# Nanobody variants against a Listeria helix-turn-helix protein

The surface covered by this nanobody (VHH) is a mostly helical face of a helix-turn-helix domain-containing protein from Listeria. It mixes hydrophobic side chains with polar amides and charges of both signs. All structures and changes in binding described here are computed, and none is measured experimentally.

Target sequence, possibly one domain of the protein: MPKGEYEENFKKSLVTLYMQGVNVRYICKKYGVLRRELDQWIKQYAGEKLESTELNYILQLRELKKQKASLEKEINLLDEAIRLLQNS

Starting nanobody sequence: QVQLVESGGGLVQAGGSLTLSCVASGRTSIISAMGWFRQAPGKEREFVAAINLSDGSTNYADSVKGRFTISRDDAKNTVYLQMNSLKPEETAVYYCAAQIVLTRTFSEDDFAYWGQGTQVTVSS

Here is the predicted structure of the unmutated complex.
């Protein structure tokens, strides 16, 4: 994906959270988006509320990818430590 | 919109027990987990316990394992925290919180909805 751009379904999911009463400060902090960006998307997608199951799918998939990336970093650190011990 | 309302707080003697309740109302179908945080005076809010509403699995802070039990009543959209063997240092405001997505860790940022809190005071 191009740097600095978000997938359309992600933007719609955050707007859907907003329409369901989730605090804007929470949304911006949790998902790392600017208040100005979210305000733009609220205007852009006001009529495009996602159903609960689709909303959960999009956001849960993003969370799982973050967890996977974090675990891969830990694995790489362990691999490096192992290599250092084996070469001593 | 989701609202969380805690009840059951109060004064209890050290070694005693107390049950907290949290009722969820509104569009609760988007909630994947519910749990409890607490904040003692002058301290940061800390995780206590959570329950996965899909499979019933639970998570506890190390400081409360074996003494606290989180449970649910899906028909009432209610989660309970049974607190046994209470210690004076567990005096705090206890907050109910809810997740939209399940996470591996339980920081404040992982919870989208919050109750107003209920005071628990444990006297020595």
């Amino acid at each position: 994906m191009p740097k600095g751009e978000y997938e359309e379904n992600f933007k719609k999911s955050l707007v859907t959270l907003y329409m369901q009463g989730v605090n804007v400060r929470y949304i911006c902090k949790k998902y790392g988006v600017l208040r100005r960006e979210l305000d733009q998307w609220i205007k852009q997608y006001a009529g495009e509320k996602l159903e609960s199951t689709e909303l959960n799918y999009i956001l849960q998939l993003r969370e799982l990818k973050k967890q996977k990336a974090s675990l891969e970093k830990e694995i790489n650190l362990l691999d490096e430590a192992i290599r250092l011990l084996q070469n001593s | 919109q989701v609202q969380l309302v805690e009840s059951g707080g109060g004064l209890v003697q050290a070694g005693g027990s107390l049950t907290l309740s949290c009722v969820a109302s509104g569009r609760t179908s988007i909630i994947s987990a519910m749990g409890w945080f607490r904040q003692a005076p002058g301290k940061e809010r800390e995780f206590v316990a959570a329950i996965n509403l899909s499979d019933g699995s639970t998570n506890y802070a190390d400081s409360v394992k074996g003494r606290f039990t989180i449970s649910r009543d899906d028909a009432k959209n209610t989660v309970y925290l049974q607190m046994n063997s209470l210690k004076p240092e567990e005096t705090a405001v206890y907050y109910c919180a809810a997740q939209i997505v399940l996470t591996r860790t339980f920081s404040e940022d992982d919870f989208a909805y919050w109750g107003q809190g209920t005071q628990v005071t444990v006297s020595s």

Residues are numbered sequentially along each chain, not by an antibody scheme. At the start, the nanobody's N-terminus and CDR1 loop lie near target Q20 and S52, while its CDR3 loop spans target L17 to K30 and N56 to L71. Every mutation is in the nanobody. Each variant is built from and compared with the working design, meaning the best so far.

## 1. S29T, D109Y

With S29T in CDR1 and D109Y in CDR3, the modelled interaction gets weaker. Binder S29 originally hydrogen-bonds to target S52, and binder D109 forms a salt bridge with target K29. Threonine keeps a hydroxyl, but tyrosine gives up the negative charge, a plausible cost. The variant cannot be placed reliably on the target, so its new contacts are unknown.

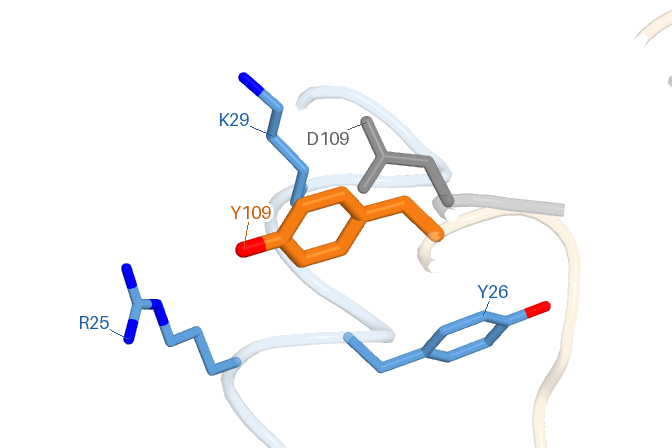
D109Y near target R25, Y26 and K29, with the old side chain in gray, the new one in orange and target residues in blue. Here and below, any dashes link polar atoms that lie close in one sampled model; the text counts only contacts that most of the models share.

## 2. V101L, T103Y, D109W, A112L

The CDR3 mutations V101L, T103Y, D109W and A112L have a negative predicted effect. In the working design, binder V101 nestles against target L59, Q60 and E63, binder T103 against target E63, and binder A112 against target Y26. Every replacement is larger, and tryptophan also removes the charge facing target K29. Crowding is possible, although no dependable binding geometry emerges to show it.

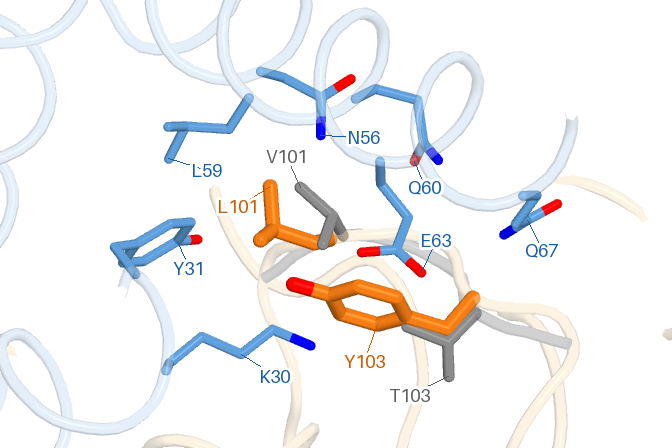
V101L and T103Y, overlaid on the earlier design's pose, near target L59, Q60 and E63.

## 3. L102F, T103F, D109S, Y113N

When CDR3 receives L102F, T103F, D109S and Y113N, the modelled interface deteriorates. The new aromatic rings occupy the segment where binder L102 makes a backbone hydrogen bond to target Q60. Serine cannot reproduce the salt bridge to target K29, and asparagine offers target V22 less nonpolar surface than tyrosine does. Any of these could matter, and the variant's placement is uncertain.

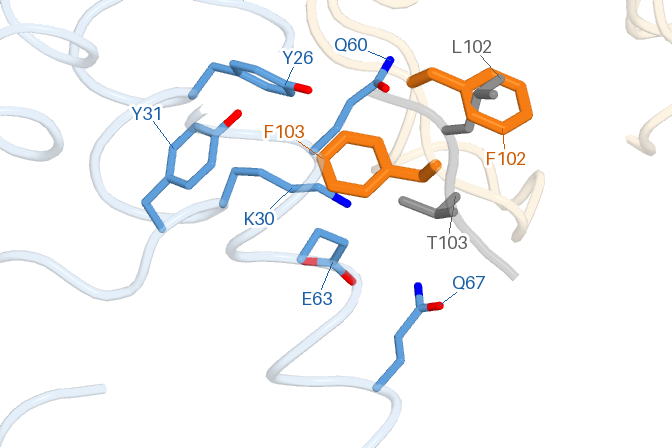
T103F and L102F near target Y31, Q60, E63 and Q67.

## 4. R104F, D109E, D110E, A112G

Combining R104F, D109E, D110E and A112G in CDR3 makes the modelled interaction weaker. Binder R104 lies along target Q67 and L71, and binder D110 pairs with target K30. Both glutamates preserve charge, whereas phenylalanine replaces a flexible cation and glycine removes the methyl group beside target Y26. With no reliable complex, the individual effects cannot be separated.

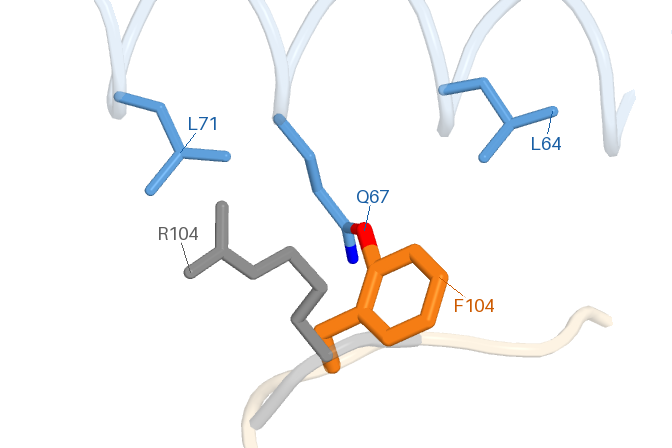
R104F beside target L64, Q67 and L71.

## 5. L102I, F111L

For L102I and F111L, both in CDR3, the predicted effect is negative. Binder L102 bonds to target Q60 through its backbone, and binder F111 only grazes target Y26. These contacts do not explain why such conservative changes leave the docking uncertain; an altered loop shape is one possibility.

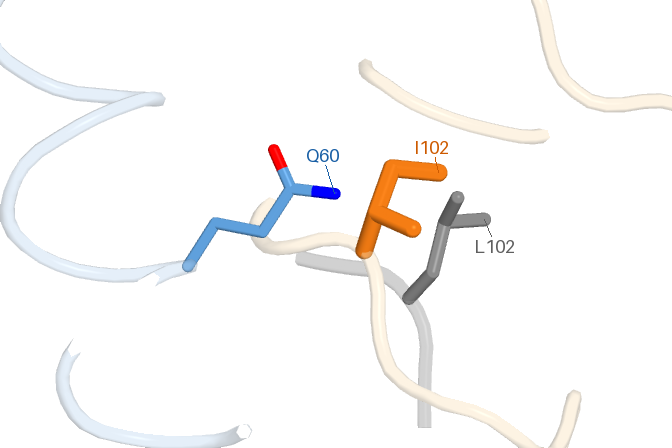
L102I beside target Q60.

## 6. V101H, R104D, D110N, F111H

This variant carries V101H, R104D, D110N and F111H in CDR3, and the modelled interface deteriorates. Polar histidines replace hydrophobic residues, including the valine against target L59. Binder position 104 reverses its charge, and position 110 loses the charge that pairs with target K30. No trustworthy arrangement results, and the starting sequence remains the working design.

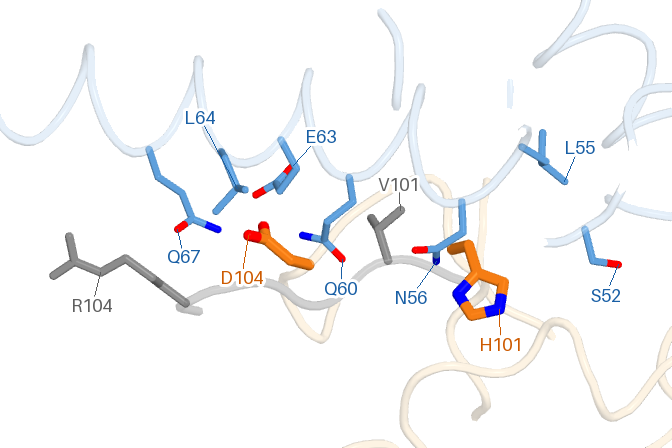
V101H and R104D, superimposed on the earlier design's pose, near target N56, Q60, E63 and Q67.

## 7. D110E, Y113F

With D110E and Y113F in CDR3, the modelled interaction gets much stronger. Binder E110 keeps the salt bridge to target K30, despite now lying near the like charge of target E63. Binder F113 still rests on target V22, without the tyrosine hydroxyl. Elsewhere, binder R27 gains contact with target Q20, and binder I100 with target V22.

A longer acid and a less polar ring may seat the loop better, but neither is tested alone. Both are carried into the working design.

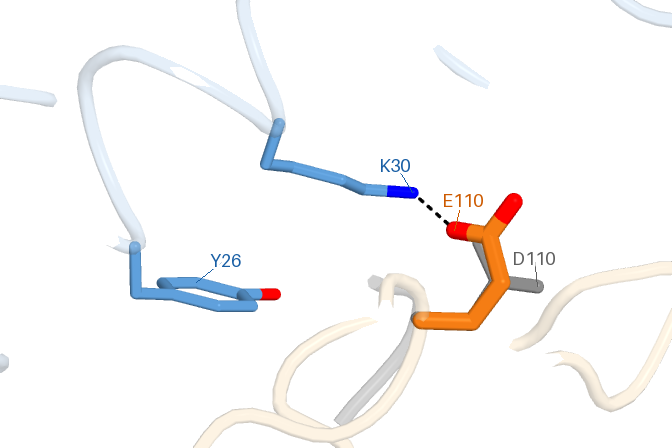
D110E beside target Y26 and K30.

## 8. I100L, R104E

The CDR3 pair I100L and R104E has a strongly negative predicted effect. Binder I100 fits against the hydrophobic target residues L17 and V22, and leucine changes its branching. Glutamate replaces the arginine along target Q67 and L71, bringing negative charge toward a helix that already carries target E74. Repulsion is plausible, but the binding geometry is unresolved.

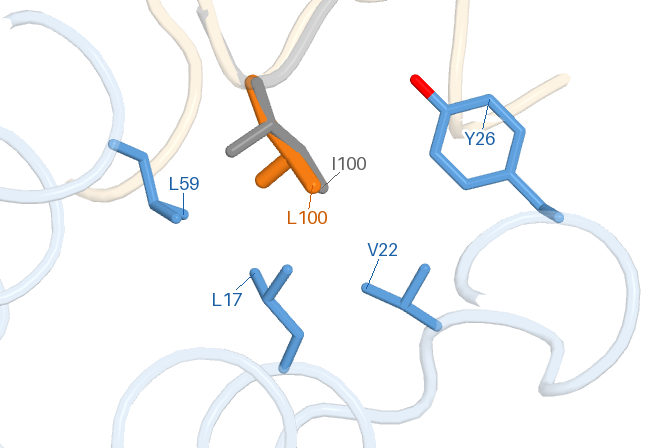
I100L among target L17, V22, Y26 and L59.

## 9. S32Y, L102F, R104F, D109E

After S32Y in CDR1 and L102F, R104F and D109E in CDR3, the modelled interface deteriorates sharply. In the working design, binder S32 only brushes target N56, and binder D109 now has just marginal contact with target Y26, K29 and K30. Binder positions 102 and 104 are more closely engaged, so rings there may disturb the fit along target Q60 to L71. The prediction settles on no reliable placement.

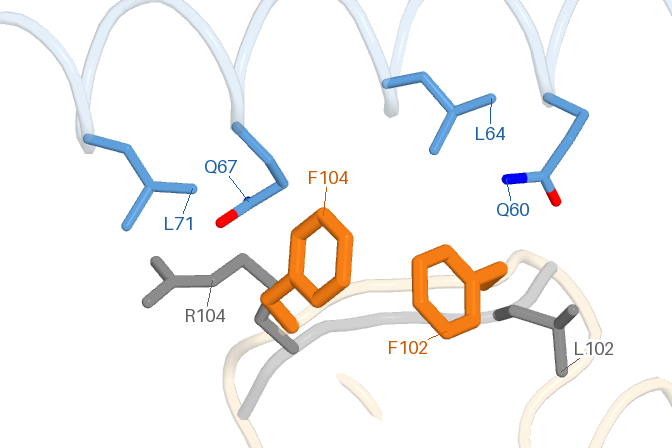
L102F and R104F along target Q60, L64, Q67 and L71.

## 10. I30F

The single CDR1 mutation I30F makes the modelled interaction weaker. Binder I30 lightly touches target Q20, V22, S52 and L55, whereas phenylalanine presses against Q20, S52 and L55. The closer contact does not account for the loss. A rigid ring may suit this partly polar site poorly, and isoleucine is retained.

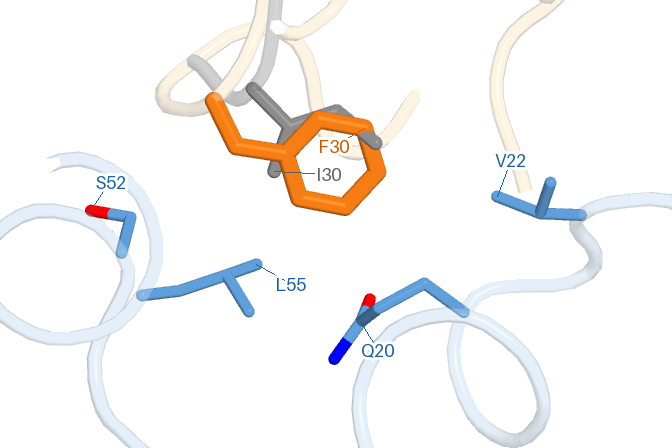
I30F among target Q20, V22, S52 and L55.

## 11. I30L, L102F

Pairing I30L in CDR1 with L102F in CDR3 gives a large negative predicted effect. Leucine reshapes the side chain near target Q20 and L55, while phenylalanine adds bulk beside the backbone bond to target Q60. As in the earlier variants containing L102F, the complex is poorly defined. That pattern casts suspicion on the ring, although it always comes with other mutations.

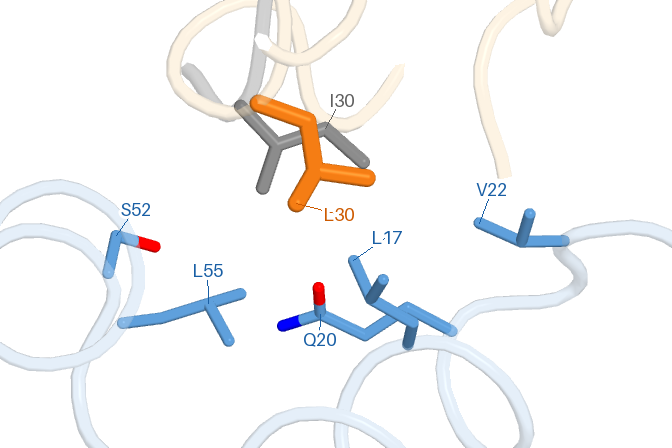
I30L near target L17, Q20, S52 and L55.

## 12. I100S, L102Y

With I100S and L102Y in CDR3, the modelled interaction gets far weaker. Serine is small and polar, and is unlikely to cover target L17 and V22 as isoleucine does. Tyrosine again puts an aromatic ring near target Q60. Both are reasonable explanations, though the nanobody's position is too uncertain to distinguish them.

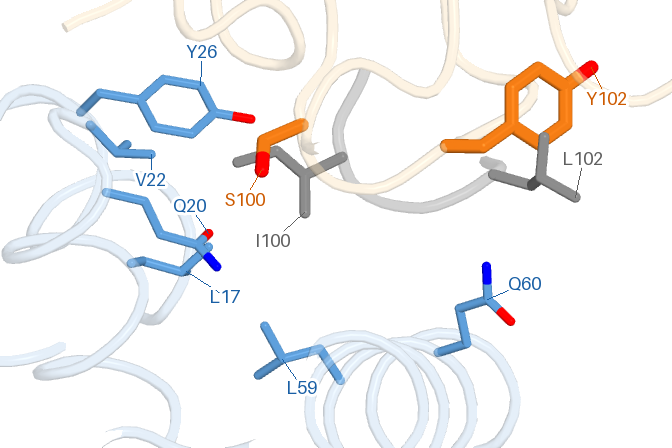
I100S and L102Y near target L17, V22, L59 and Q60.

## 13. F113L

F113L is introduced alone in CDR3, and the modelled interface improves. Leucine keeps the contact with target V22, so an aromatic ring is not required there. Binder Q1 now leans on target Q20, binder V2 forms a backbone-to-backbone hydrogen bond with the same residue, and binder R27 bonds to the backbone of target L50. Binder I100 loses its contact with target V22.

The smaller side chain may let the N-terminus settle against the target. L113 joins the working design.

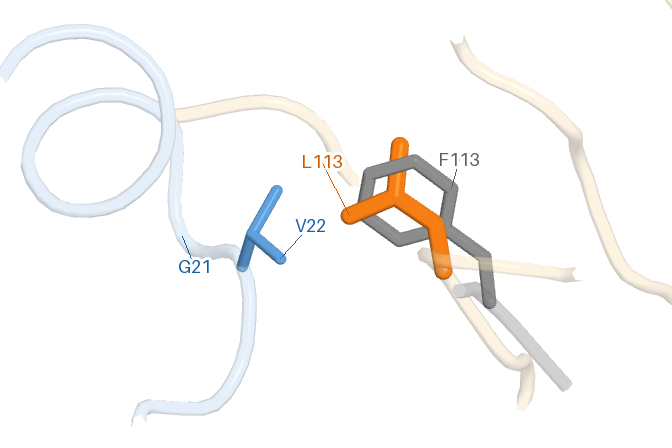
F113L beside target G21 and V22.

## 14. I30V, L102P, R104V, L113M

The predicted effect of I30V in CDR1 with L102P, R104V and L113M in CDR3 is strongly negative. The valines shorten side chains that now reach target Q20 and L55 (binder I30) and target Q67 and L71 (binder R104). Methionine changes the shape facing target V22. Proline restricts the backbone and removes its amide hydrogen, which could disrupt bonding to target Q60. No credible complex is available to check this.

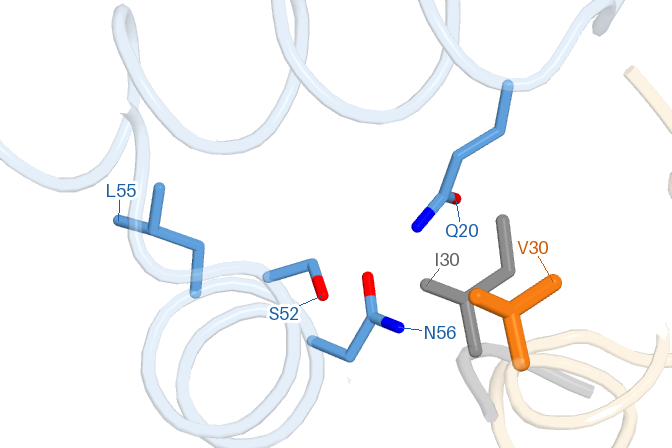
I30V near target Q20, S52, L55 and N56.

## 15. R27N, I100L, V101H, R104K

With R27N in CDR1 and I100L, V101H and R104K in CDR3, the modelled interface deteriorates markedly. Binder N27 keeps the contacts with target Q20 and S52 but loses the bond to target L50. Binder L100 still meets target L17, although its backbone bond moves from target N56 to Q60. Binder H101 adds hydrogen bonds to target Y31 and Q60, while binder K104 finds no stable partner.

Binder S29 gains a backbone bond to target N56, but the bonds from binder S32 to target N56 and binder L102 to target Q60 disappear. The new bonds apparently do not compensate for a shifted CDR3 and the lost arginine contacts.

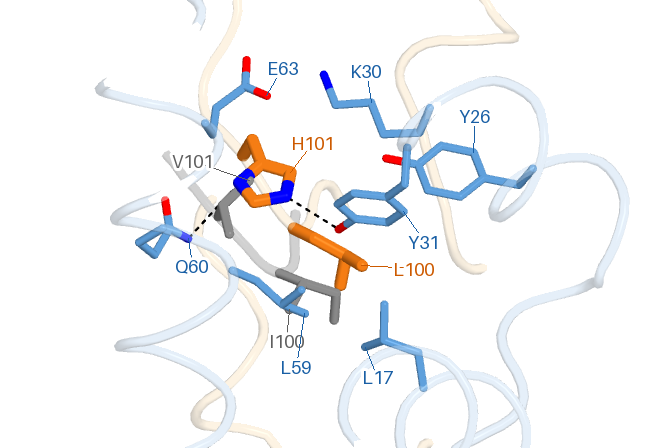
V101H and I100L near target L17, Y31, L59, Q60 and E63.

## 16. S32Y

On its own, the CDR1 mutation S32Y makes the modelled interaction much weaker. Binder S32 hydrogen-bonds to target N56 in the working design, whereas tyrosine lies against target Q60. Binder I30 moves from target L55 to N56, and binder L102 gains a backbone bond to target Q67. The bonds from binder R27 and S29 to target L50 and S52, respectively, are lost. With these neighbours, the ring seems to displace CDR1 along the helix.

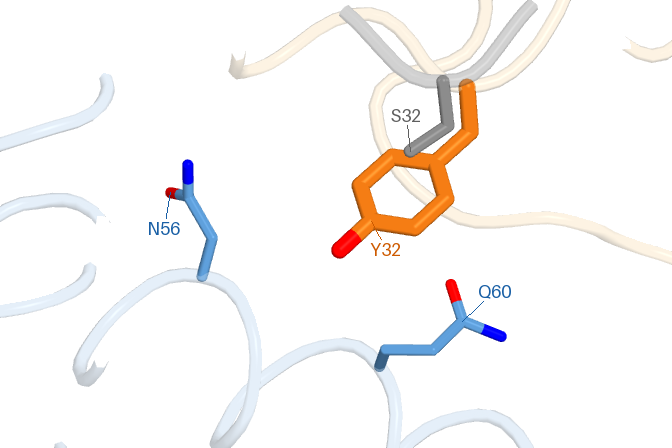
S32Y beside target N56 and Q60.

## 17. E110Y

For E110Y in CDR3, the predicted effect is large and negative. Tyrosine still touches target K30 but cannot form the salt bridge. Binder S32 loses its bond to target N56, and binder R104 leaves target L71, although binder R27 and D109 gain contacts with target E51 and Y26, respectively. The charge pair with target K30 appears to be worth more than relief from the nearby target E63.

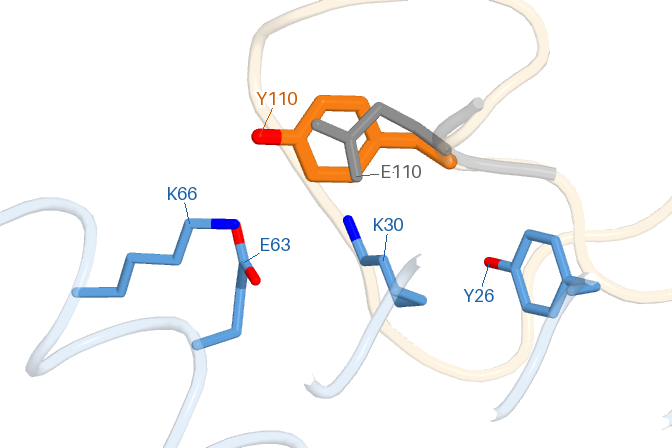
E110Y near target Y26, K30, E63 and K66.

## 18. R27T, S32Y, I100V, L102T

When R27T and S32Y in CDR1 are combined with I100V and L102T in CDR3, the modelled interaction gets stronger. Binder T27 gives up the arginine's bonds to target L50 and S52 but both touches and hydrogen-bonds to target Q20. Binder V100 preserves the contact with target L17 and the backbone bond to target N56. Binder T102 keeps the backbone bond to target Q60 and adds a side-chain bond, a good match between hydroxyl and amide.

Binder Y32 now rests on target N56, rather than on Q60 as in variant 16. The smaller residues introduced with it may make room for the ring, but no single mutation can be credited. All four enter the working design.

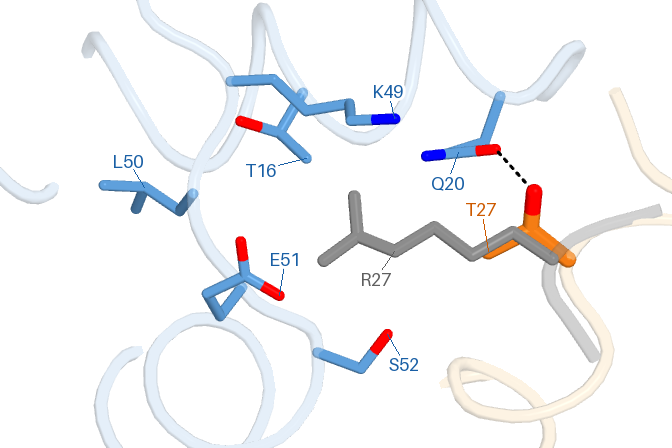
R27T near target Q20, K49, L50 and S52.

## 19. Y32R, E110P

With Y32R in CDR1 and E110P in CDR3, the modelled interface deteriorates severely. Arginine puts a flexible cation in place of the ring against target N56. Proline removes the charge paired with target K30 and constrains the loop. The variant has no well-defined placement, and the working design is unchanged.

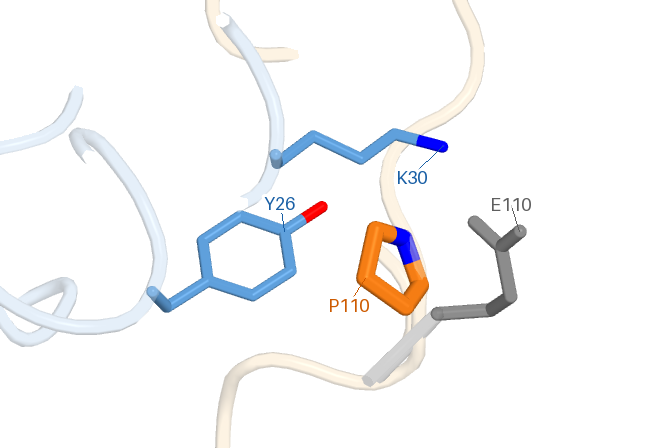
E110P, overlaid on the earlier design's pose, near target Y26 and K30.

## The resulting design and the target's preferences

The best design overall is variant 18, which differs from the start by R27T, S32Y, I100V, L102T, D110E and Y113L. Its interface is predicted with confidence, and its modelled interaction is much stronger than that of the starting nanobody.

Final nanobody sequence: QVQLVESGGGLVQAGGSLTLSCVASGTTSIIYAMGWFRQAPGKEREFVAAINLSDGSTNYADSVKGRFTISRDDAKNTVYLQMNSLKPEETAVYYCAAQVVTTRTFSEDEFALWGQGTQVTVSS

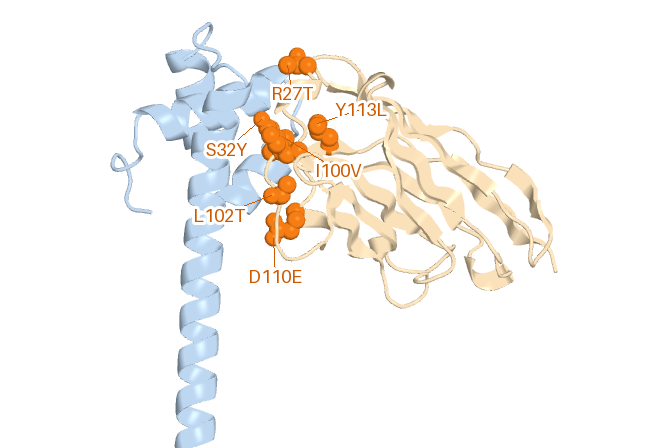
The whole final complex, with the target in pale blue, the nanobody in pale orange and side chains that differ from the start as orange spheres.

The predictions favor compact CDR3 side chains at the centre of the site. Binder V100 covers target L17 and bonds through its backbone to target N56, binder V101 meets target L59, Q60 and E63, and binder T102 and T103 engage target Q60 and E63, respectively. Charged residues flank this segment: binder E110 pairs with target K30, and binder R104 lies on target L71 and forms a salt bridge with target E74.

Around target V22 and Y26, the favored residues are nonpolar and modest in size, with alanine at binder position 112 and leucine at 113. Target Q20 is held by the N-terminus and binder T27 and I30, while the hydroxyl of binder S29 bonds to target S52. Tyrosine at binder position 32 is favorable only as part of a combination, and is costly alone.

The predictions argue against a phenylalanine at binder position 30 and against losing the acid at 110. Aromatic rings at 102 or 103, and replacements of R104 or D109, also appear only in poorer variants, though always alongside other mutations. Added contacts are not enough by themselves: the favored designs keep the salt bridge to target K30 and the backbone bond from binder position 102 to target Q60.